Editing a minibinder against a HypC family chaperone

The starting design is an 84-residue minibinder that lays its second strand along the N-terminal segment of its target, a HypC/HybG/HupF family hydrogenase formation chaperone. The binder's first helix flanks that segment, and other residues reach the target's C-terminal helix.

Target sequence: MCLMVPGKIIAIKGDKATVDYDVEKRTATLVEKKFKIGDYVLVQGGFVIQKVSDVEAKESLELYKKAVA

Starting design: SREEVLADLRRELEIGRNNPDFRRIFEEMIRDVERARSQREMIDIGRRGMQEFARRTGGRLRIVEVPADPNGNLPDFTLRPVPQ

In silico complex, binder last:
Amino acid sequence: MCLMVPGKIIAIKGDKATVDYDVEKRTATLVEKKFKIGDYVLVQGGFVIQKVSDVEAKESLELYKKAVA
Amino acid sequence: SREEVLADLRRELEIGRNNPDFRRIFEEMIRDVERARSQREMIDIGRRGMQEFARRTGGRLRIVEVPADPNGNLPDFTLRPVPQ
Repeated sequence: MCLMVPGKIIAIKGDKATVDYDVEKRTATLVEKKFKIGDYVLVQGGFVIQKVSDVEAKESLELYKKAVA
Repeated sequence: SREEVLADLRRELEIGRNNPDFRRIFEEMIRDVERARSQREMIDIGRRGMQEFARRTGGRLRIVEVPADPNGNLPDFTLRPVPQ
């Protein structure tokens, strides 16, 4: 049970993606081929579950970063 | 499980530990989850804490509950901007 913020895919190796949240990076598993480097995504249970638009993701991350600073 | 909930909350607390509101809210959630008597209580504790956190962003963020996958046990939460 966690707080999911969008993270940016910065690397893909096989079915594993490195997801960048600015404050940390995490590895997530890709189950579909539609995800690519540069996409903003939500990760649940170690799996990429959906894309988030760049505009919404950047706004959410900006607000989240201010709220944790 | 309780251990999984606490691990998640402690990881989030480490990210925001320098913000006094974030730290207070997440420390309280952790304390309450340690004493919770059921999975439902843990979910209620988490929902209330996440909503409190969103309110302290001046109403610019809202909490959206994301159900666990079919084999998951507990929901997660995501932040979305409030439309203006």

All structures and outcomes here come from computation, and none has been measured in the lab. Each round edits the current lead, the best design so far.

What happens when binder phenylalanine 77 is changed to tyrosine? The variant ranks worse and is dropped. Phe77, in the second strand, rests against target Met1 and forms backbone hydrogen bonds with target Cys2 and Met4. The added hydroxyl may fit poorly, but the variant cannot be placed reliably enough to tell.

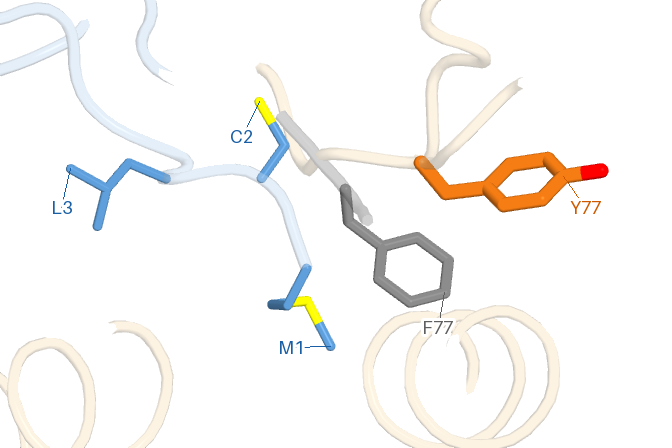
Phenylalanine 77 (gray, old) to tyrosine (orange, new), with target Met1, Cys2 and Leu3 in blue. These views use one predicted model apiece and draw its polar contacts as dashes; the discussion ignores those that don't recur across predictions.

How about threonine 78 to leucine together with leucine 79 to isoleucine? Predicted affinity rises, and this becomes the current lead. Along the same strand, position 78 gives up a hydrogen bond to the target's Met4 backbone but now touches Leu42 as well as Met4. Ile79 keeps the contact with target Leu3, adds Val5 and Tyr64, and hydrogen-bonds through its backbone to Met4 and Ser60. Broader hydrophobic contact probably helps, though neither edit can be credited alone.

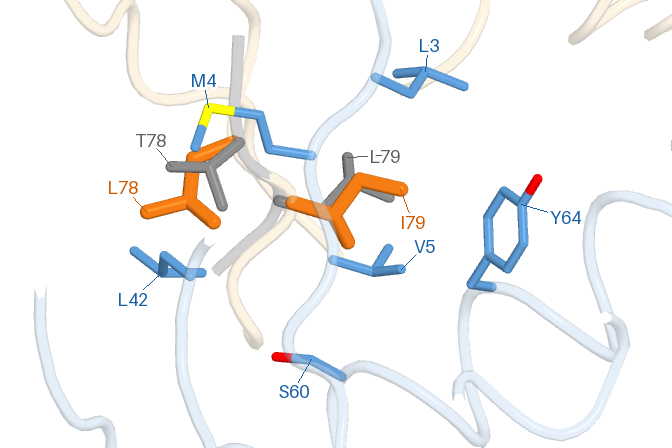
Threonine 78 to leucine and leucine 79 to isoleucine, with target Leu3, Met4, Val5, Leu42, Ser60 and Tyr64.

What does proline 81 to valine do? It ranks far worse, so proline stays. Pro81 ends the strand against Glu56, Glu59 and Leu63 of the target's helix. The valine variant yields no trustworthy complex, perhaps because proline's ring helps fix the backbone's shape.

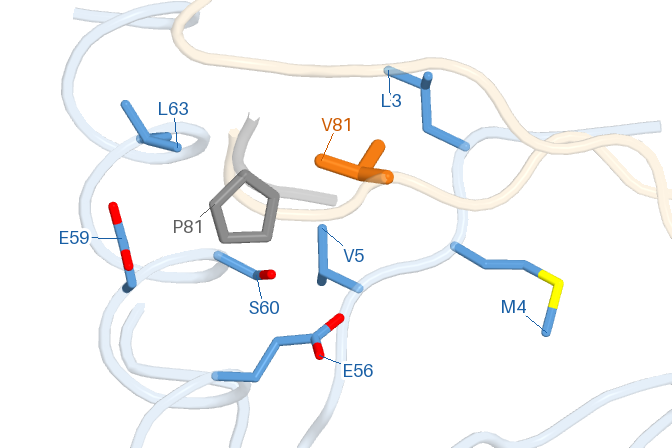
Proline 81 to valine, overlaid on the earlier pose near target Glu56, Glu59, Ser60 and Leu63.

In the first helix, how does aspartate 8 to glutamine fare? Predicted binding is about the same, and the edit is not kept. Both side chains touch target Met1 and Cys2 and hydrogen-bond to the Met1 backbone, suggesting that a neutral polar group can do this job.

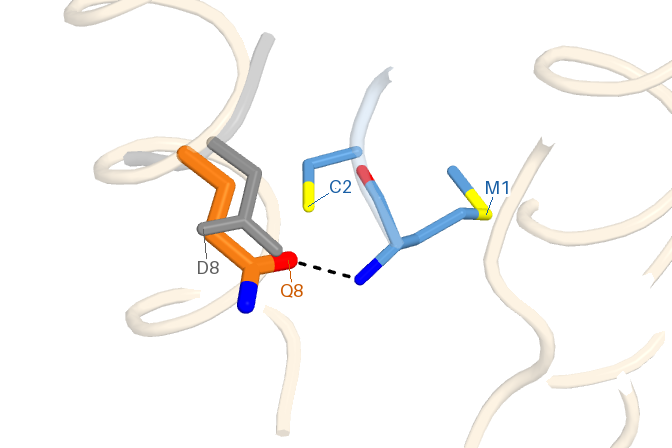
Aspartate 8 to glutamine, beside target Met1 and Cys2.

What comes of isoleucine 79 to phenylalanine? The variant is predicted to bind worse and is set aside. The ring still touches target Leu3 and Val5, but the contact with Tyr64 and the hydrogen bond to Ser60 disappear. A flat, bulky side chain may suit this space less well.

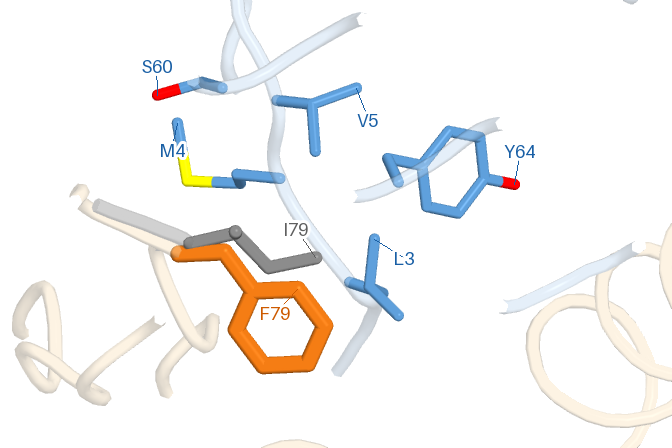
Isoleucine 79 to phenylalanine, among target Leu3, Met4, Val5, Ser60 and Tyr64.

And aspartate 76 to isoleucine, paired with isoleucine 79 to tyrosine? The pair ranks far worse, leaving the current lead unchanged. Binder Asp76 hydrogen-bonds to target Gln44 and the backbone of Met1 and Cys2, which an isoleucine side chain cannot do, and tyrosine adds bulk at 79. No dependable placement emerges, and the two effects cannot be separated.

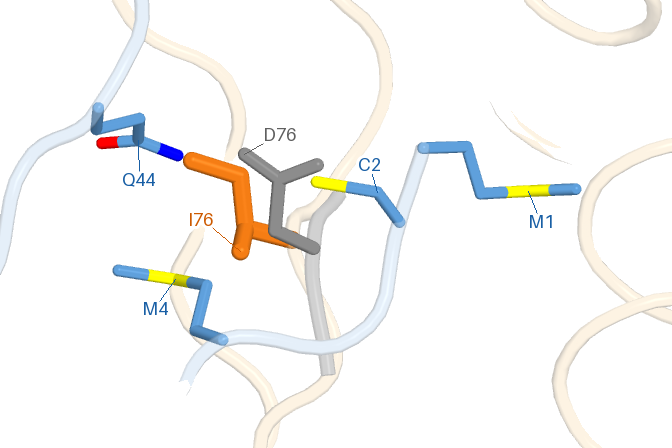
Aspartate 76 to isoleucine, overlaid on the earlier pose with target Met1, Cys2, Met4 and Gln44.

What follows from glutamate 12 to arginine? This first-helix edit is predicted to boost binding greatly and joins the current lead. Like glutamate, arginine touches target Leu3 and hydrogen-bonds to Tyr64, but it also bonds to the Leu3 backbone. Binder Asp8 shifts its hydrogen bond from target Met1 to Leu3, and binder Ile15 picks up target Val23 and Glu24. Arginine's long reach and hydrogen-bond donors probably help, as may a positive charge near target Glu24.

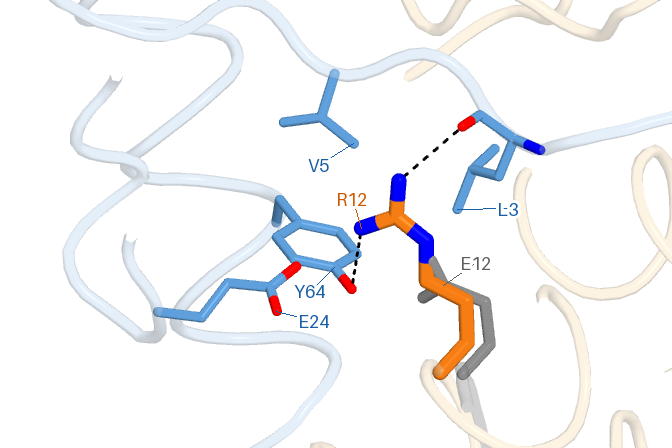
Glutamate 12 to arginine, with target Leu3, Val5, Glu24 and Tyr64.

How does threonine 57 to serine do in the third helix? Predicted affinity falls sharply, and threonine remains. Either residue only grazes target Ala67, so direct contact does not explain the result. The effect may be indirect: among other shifts, binder Asp8 loses its bond to target Leu3, and binder Phe53 leaves target Tyr64.

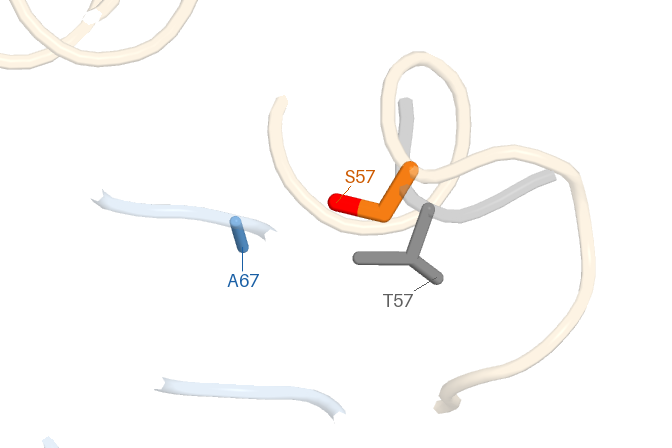
Threonine 57 to serine, near target Ala67.

What about proline 81 to alanine? It ranks far worse and is discarded. Alanine keeps the contact with target Glu59 but loses Glu56. Taken with the valine result, this suggests that the ring's shape or rigidity matters.

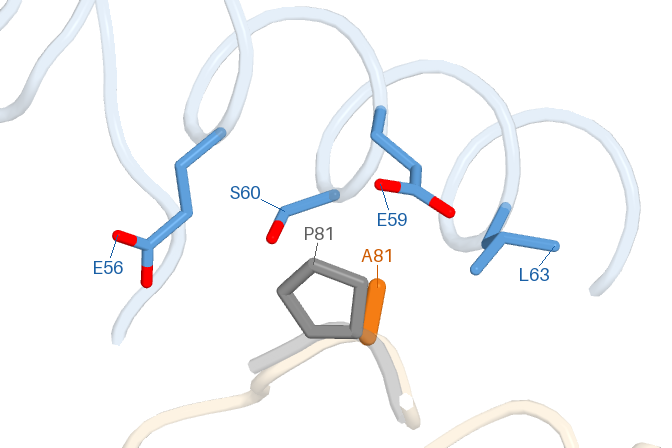
Proline 81 to alanine, facing target Glu56, Glu59, Ser60 and Leu63.

Where does valine 5 to alanine leave the design? It is predicted to bind better and takes over as the current lead. Both residues touch target Met1 from the first helix, so the contacts offer no explanation for the gain.

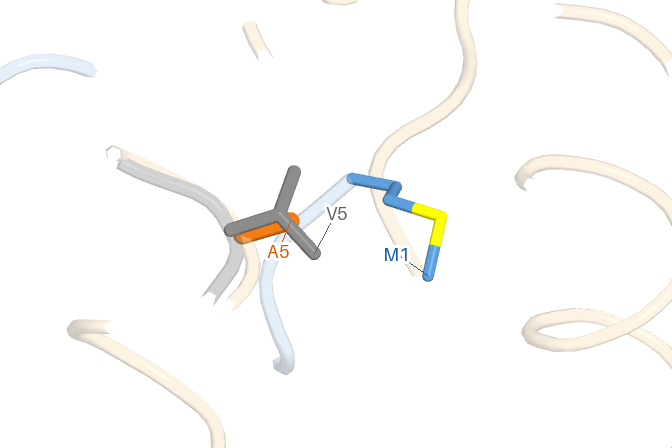
Valine 5 to alanine, next to target Met1.

What is the effect of aspartate 8 to phenylalanine? It is predicted to diminish binding greatly, so aspartate stays. The ring still touches target Cys2 but cannot make the hydrogen bond to the Leu3 backbone. Since glutamine is tolerated in an earlier lead, hydrogen bonding may matter more here than charge.

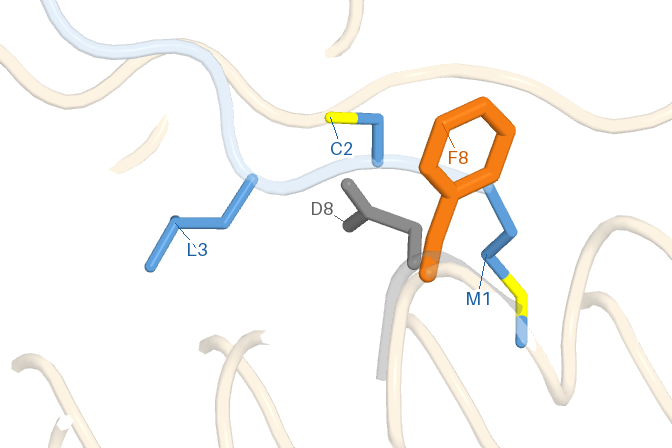
Aspartate 8 to phenylalanine, with target Met1, Cys2 and Leu3.

How does leucine 78 to serine compare? It ranks far worse and goes no further. Leucine nestles against target Met4 and Leu42, whereas small, polar serine hardly reaches them. That hydrophobic patch appears to need a sizeable nonpolar partner.

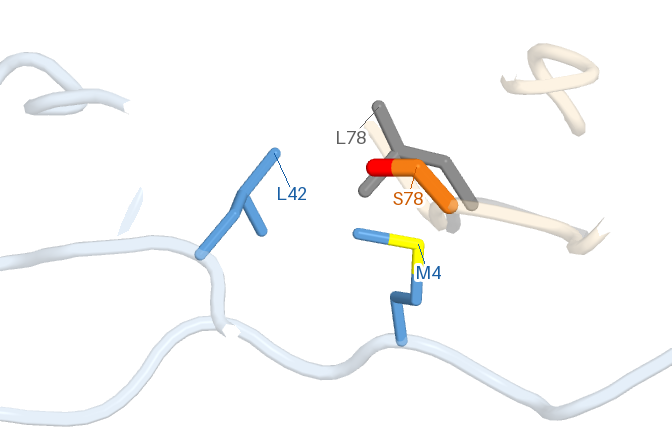
Leucine 78 to serine, beside target Met4 and Leu42.

What happens with isoleucine 79 to leucine, the original residue? Predicted affinity falls, and isoleucine is retained. Leucine keeps target Tyr64 and the backbone bond to Met4, but trades Val5 and Ser60 for Leu3. With phenylalanine also ranking worse, isoleucine's branch close to the backbone seems to provide the better fit.

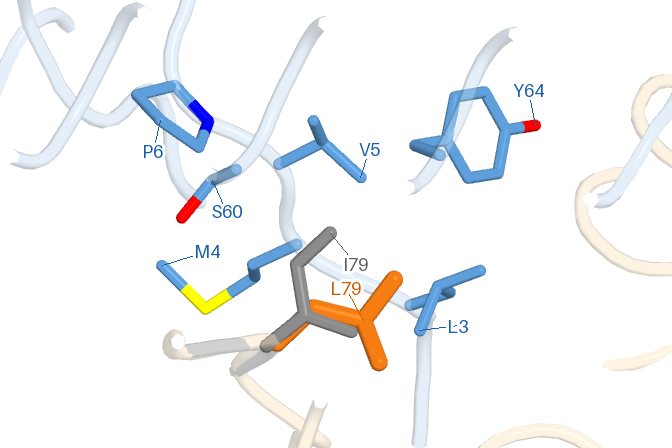
Isoleucine 79 to leucine, among target Leu3, Met4, Val5, Ser60 and Tyr64.

And aspartate 76 to threonine? The variant is predicted to bind far worse and is dropped. Threonine still touches target Cys2 and Met4 and hydrogen-bonds to Gln44, but the bonds to the Met1 and Cys2 backbone vanish. The carboxylate's hold on the target's N-terminus is probably what counts.

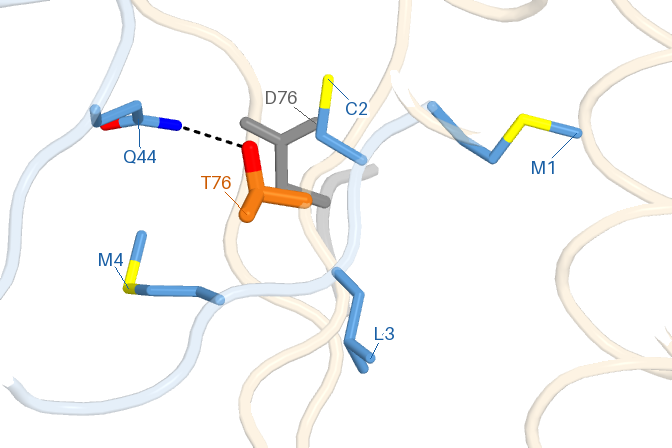
Aspartate 76 to threonine, with target Met1, Cys2, Leu3, Met4 and Gln44.

What does arginine 60 to threonine bring? It ranks far worse, and the current lead stands. Arg60 leans on target Leu63 from a binder loop. Threonine may be too short to do so, though the variant's position on the target is too uncertain to confirm this.

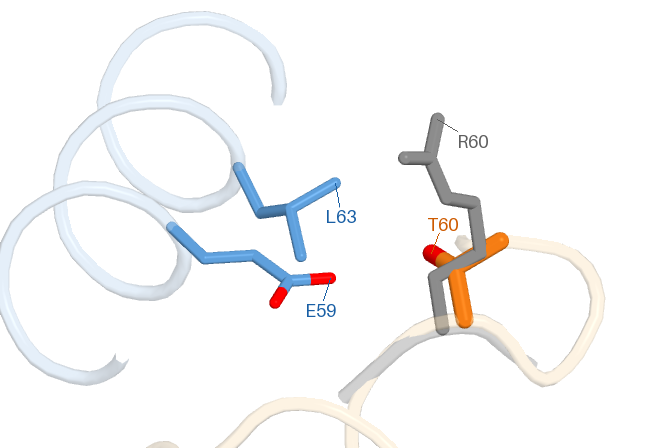
Arginine 60 to threonine, overlaid on the earlier pose near target Glu59 and Leu63.

How do phenylalanine 22 to leucine and aspartate 76 to tyrosine fare together? They rank far worse, and neither is kept. In the current lead, Phe22 of the second helix touches target Val68, while Asp76 holds the target's N-terminal backbone. The variant gives no credible complex. Losing aspartate would fit the other results at 76, but the edit at 22 may contribute.

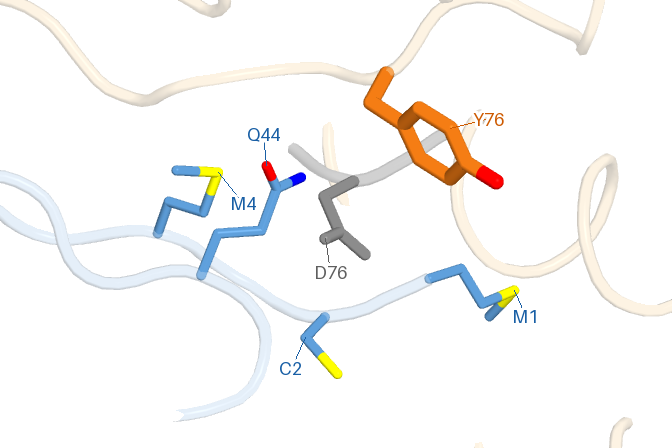
Aspartate 76 to tyrosine, overlaid on the earlier pose with target Met1, Cys2, Met4 and Gln44.

The best design overall carries valine 5 to alanine, glutamate 12 to arginine, threonine 78 to leucine and leucine 79 to isoleucine. It ranks far better than the start, and its interface is predicted with confidence.

Final design: SREEALADLRRRLEIGRNNPDFRRIFEEMIRDVERARSQREMIDIGRRGMQEFARRTGGRLRIVEVPADPNGNLPDFLIRPVPQ

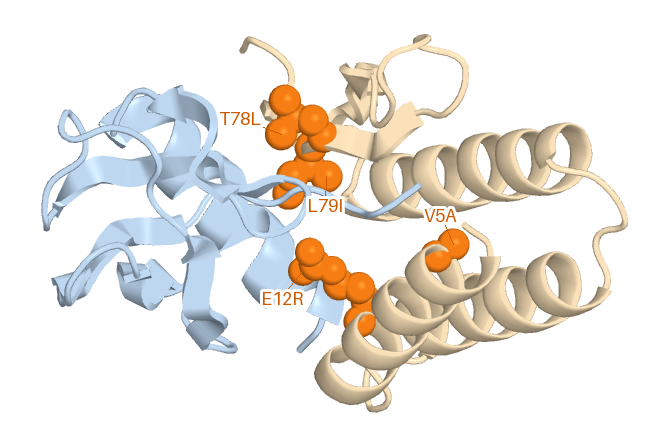
The final complex, with the target in pale blue, the binder in pale orange and the changed side chains as orange spheres.

Against this target, the predictions favor a binder strand paired with the N-terminal backbone. On that strand they favor aspartate at 76 for hydrogen bonds, phenylalanine at 77 against target Met1, leucine at 78 over target Met4 and Leu42, isoleucine at 79 against target Val5 and Tyr64, and proline at 81. In the binder's first helix they favor small alanine at 5, a polar residue at 8, and arginine at 12, which in the final model bonds to target Leu3 and Tyr64 and forms a salt bridge with Glu24.

The predictions argue against phenylalanine at binder positions 8 and 79, tyrosine at 77 and a small polar residue at 78. They also favor keeping binder Thr57 and Arg60, where the smaller replacements rank far worse even though the originals make little direct contact.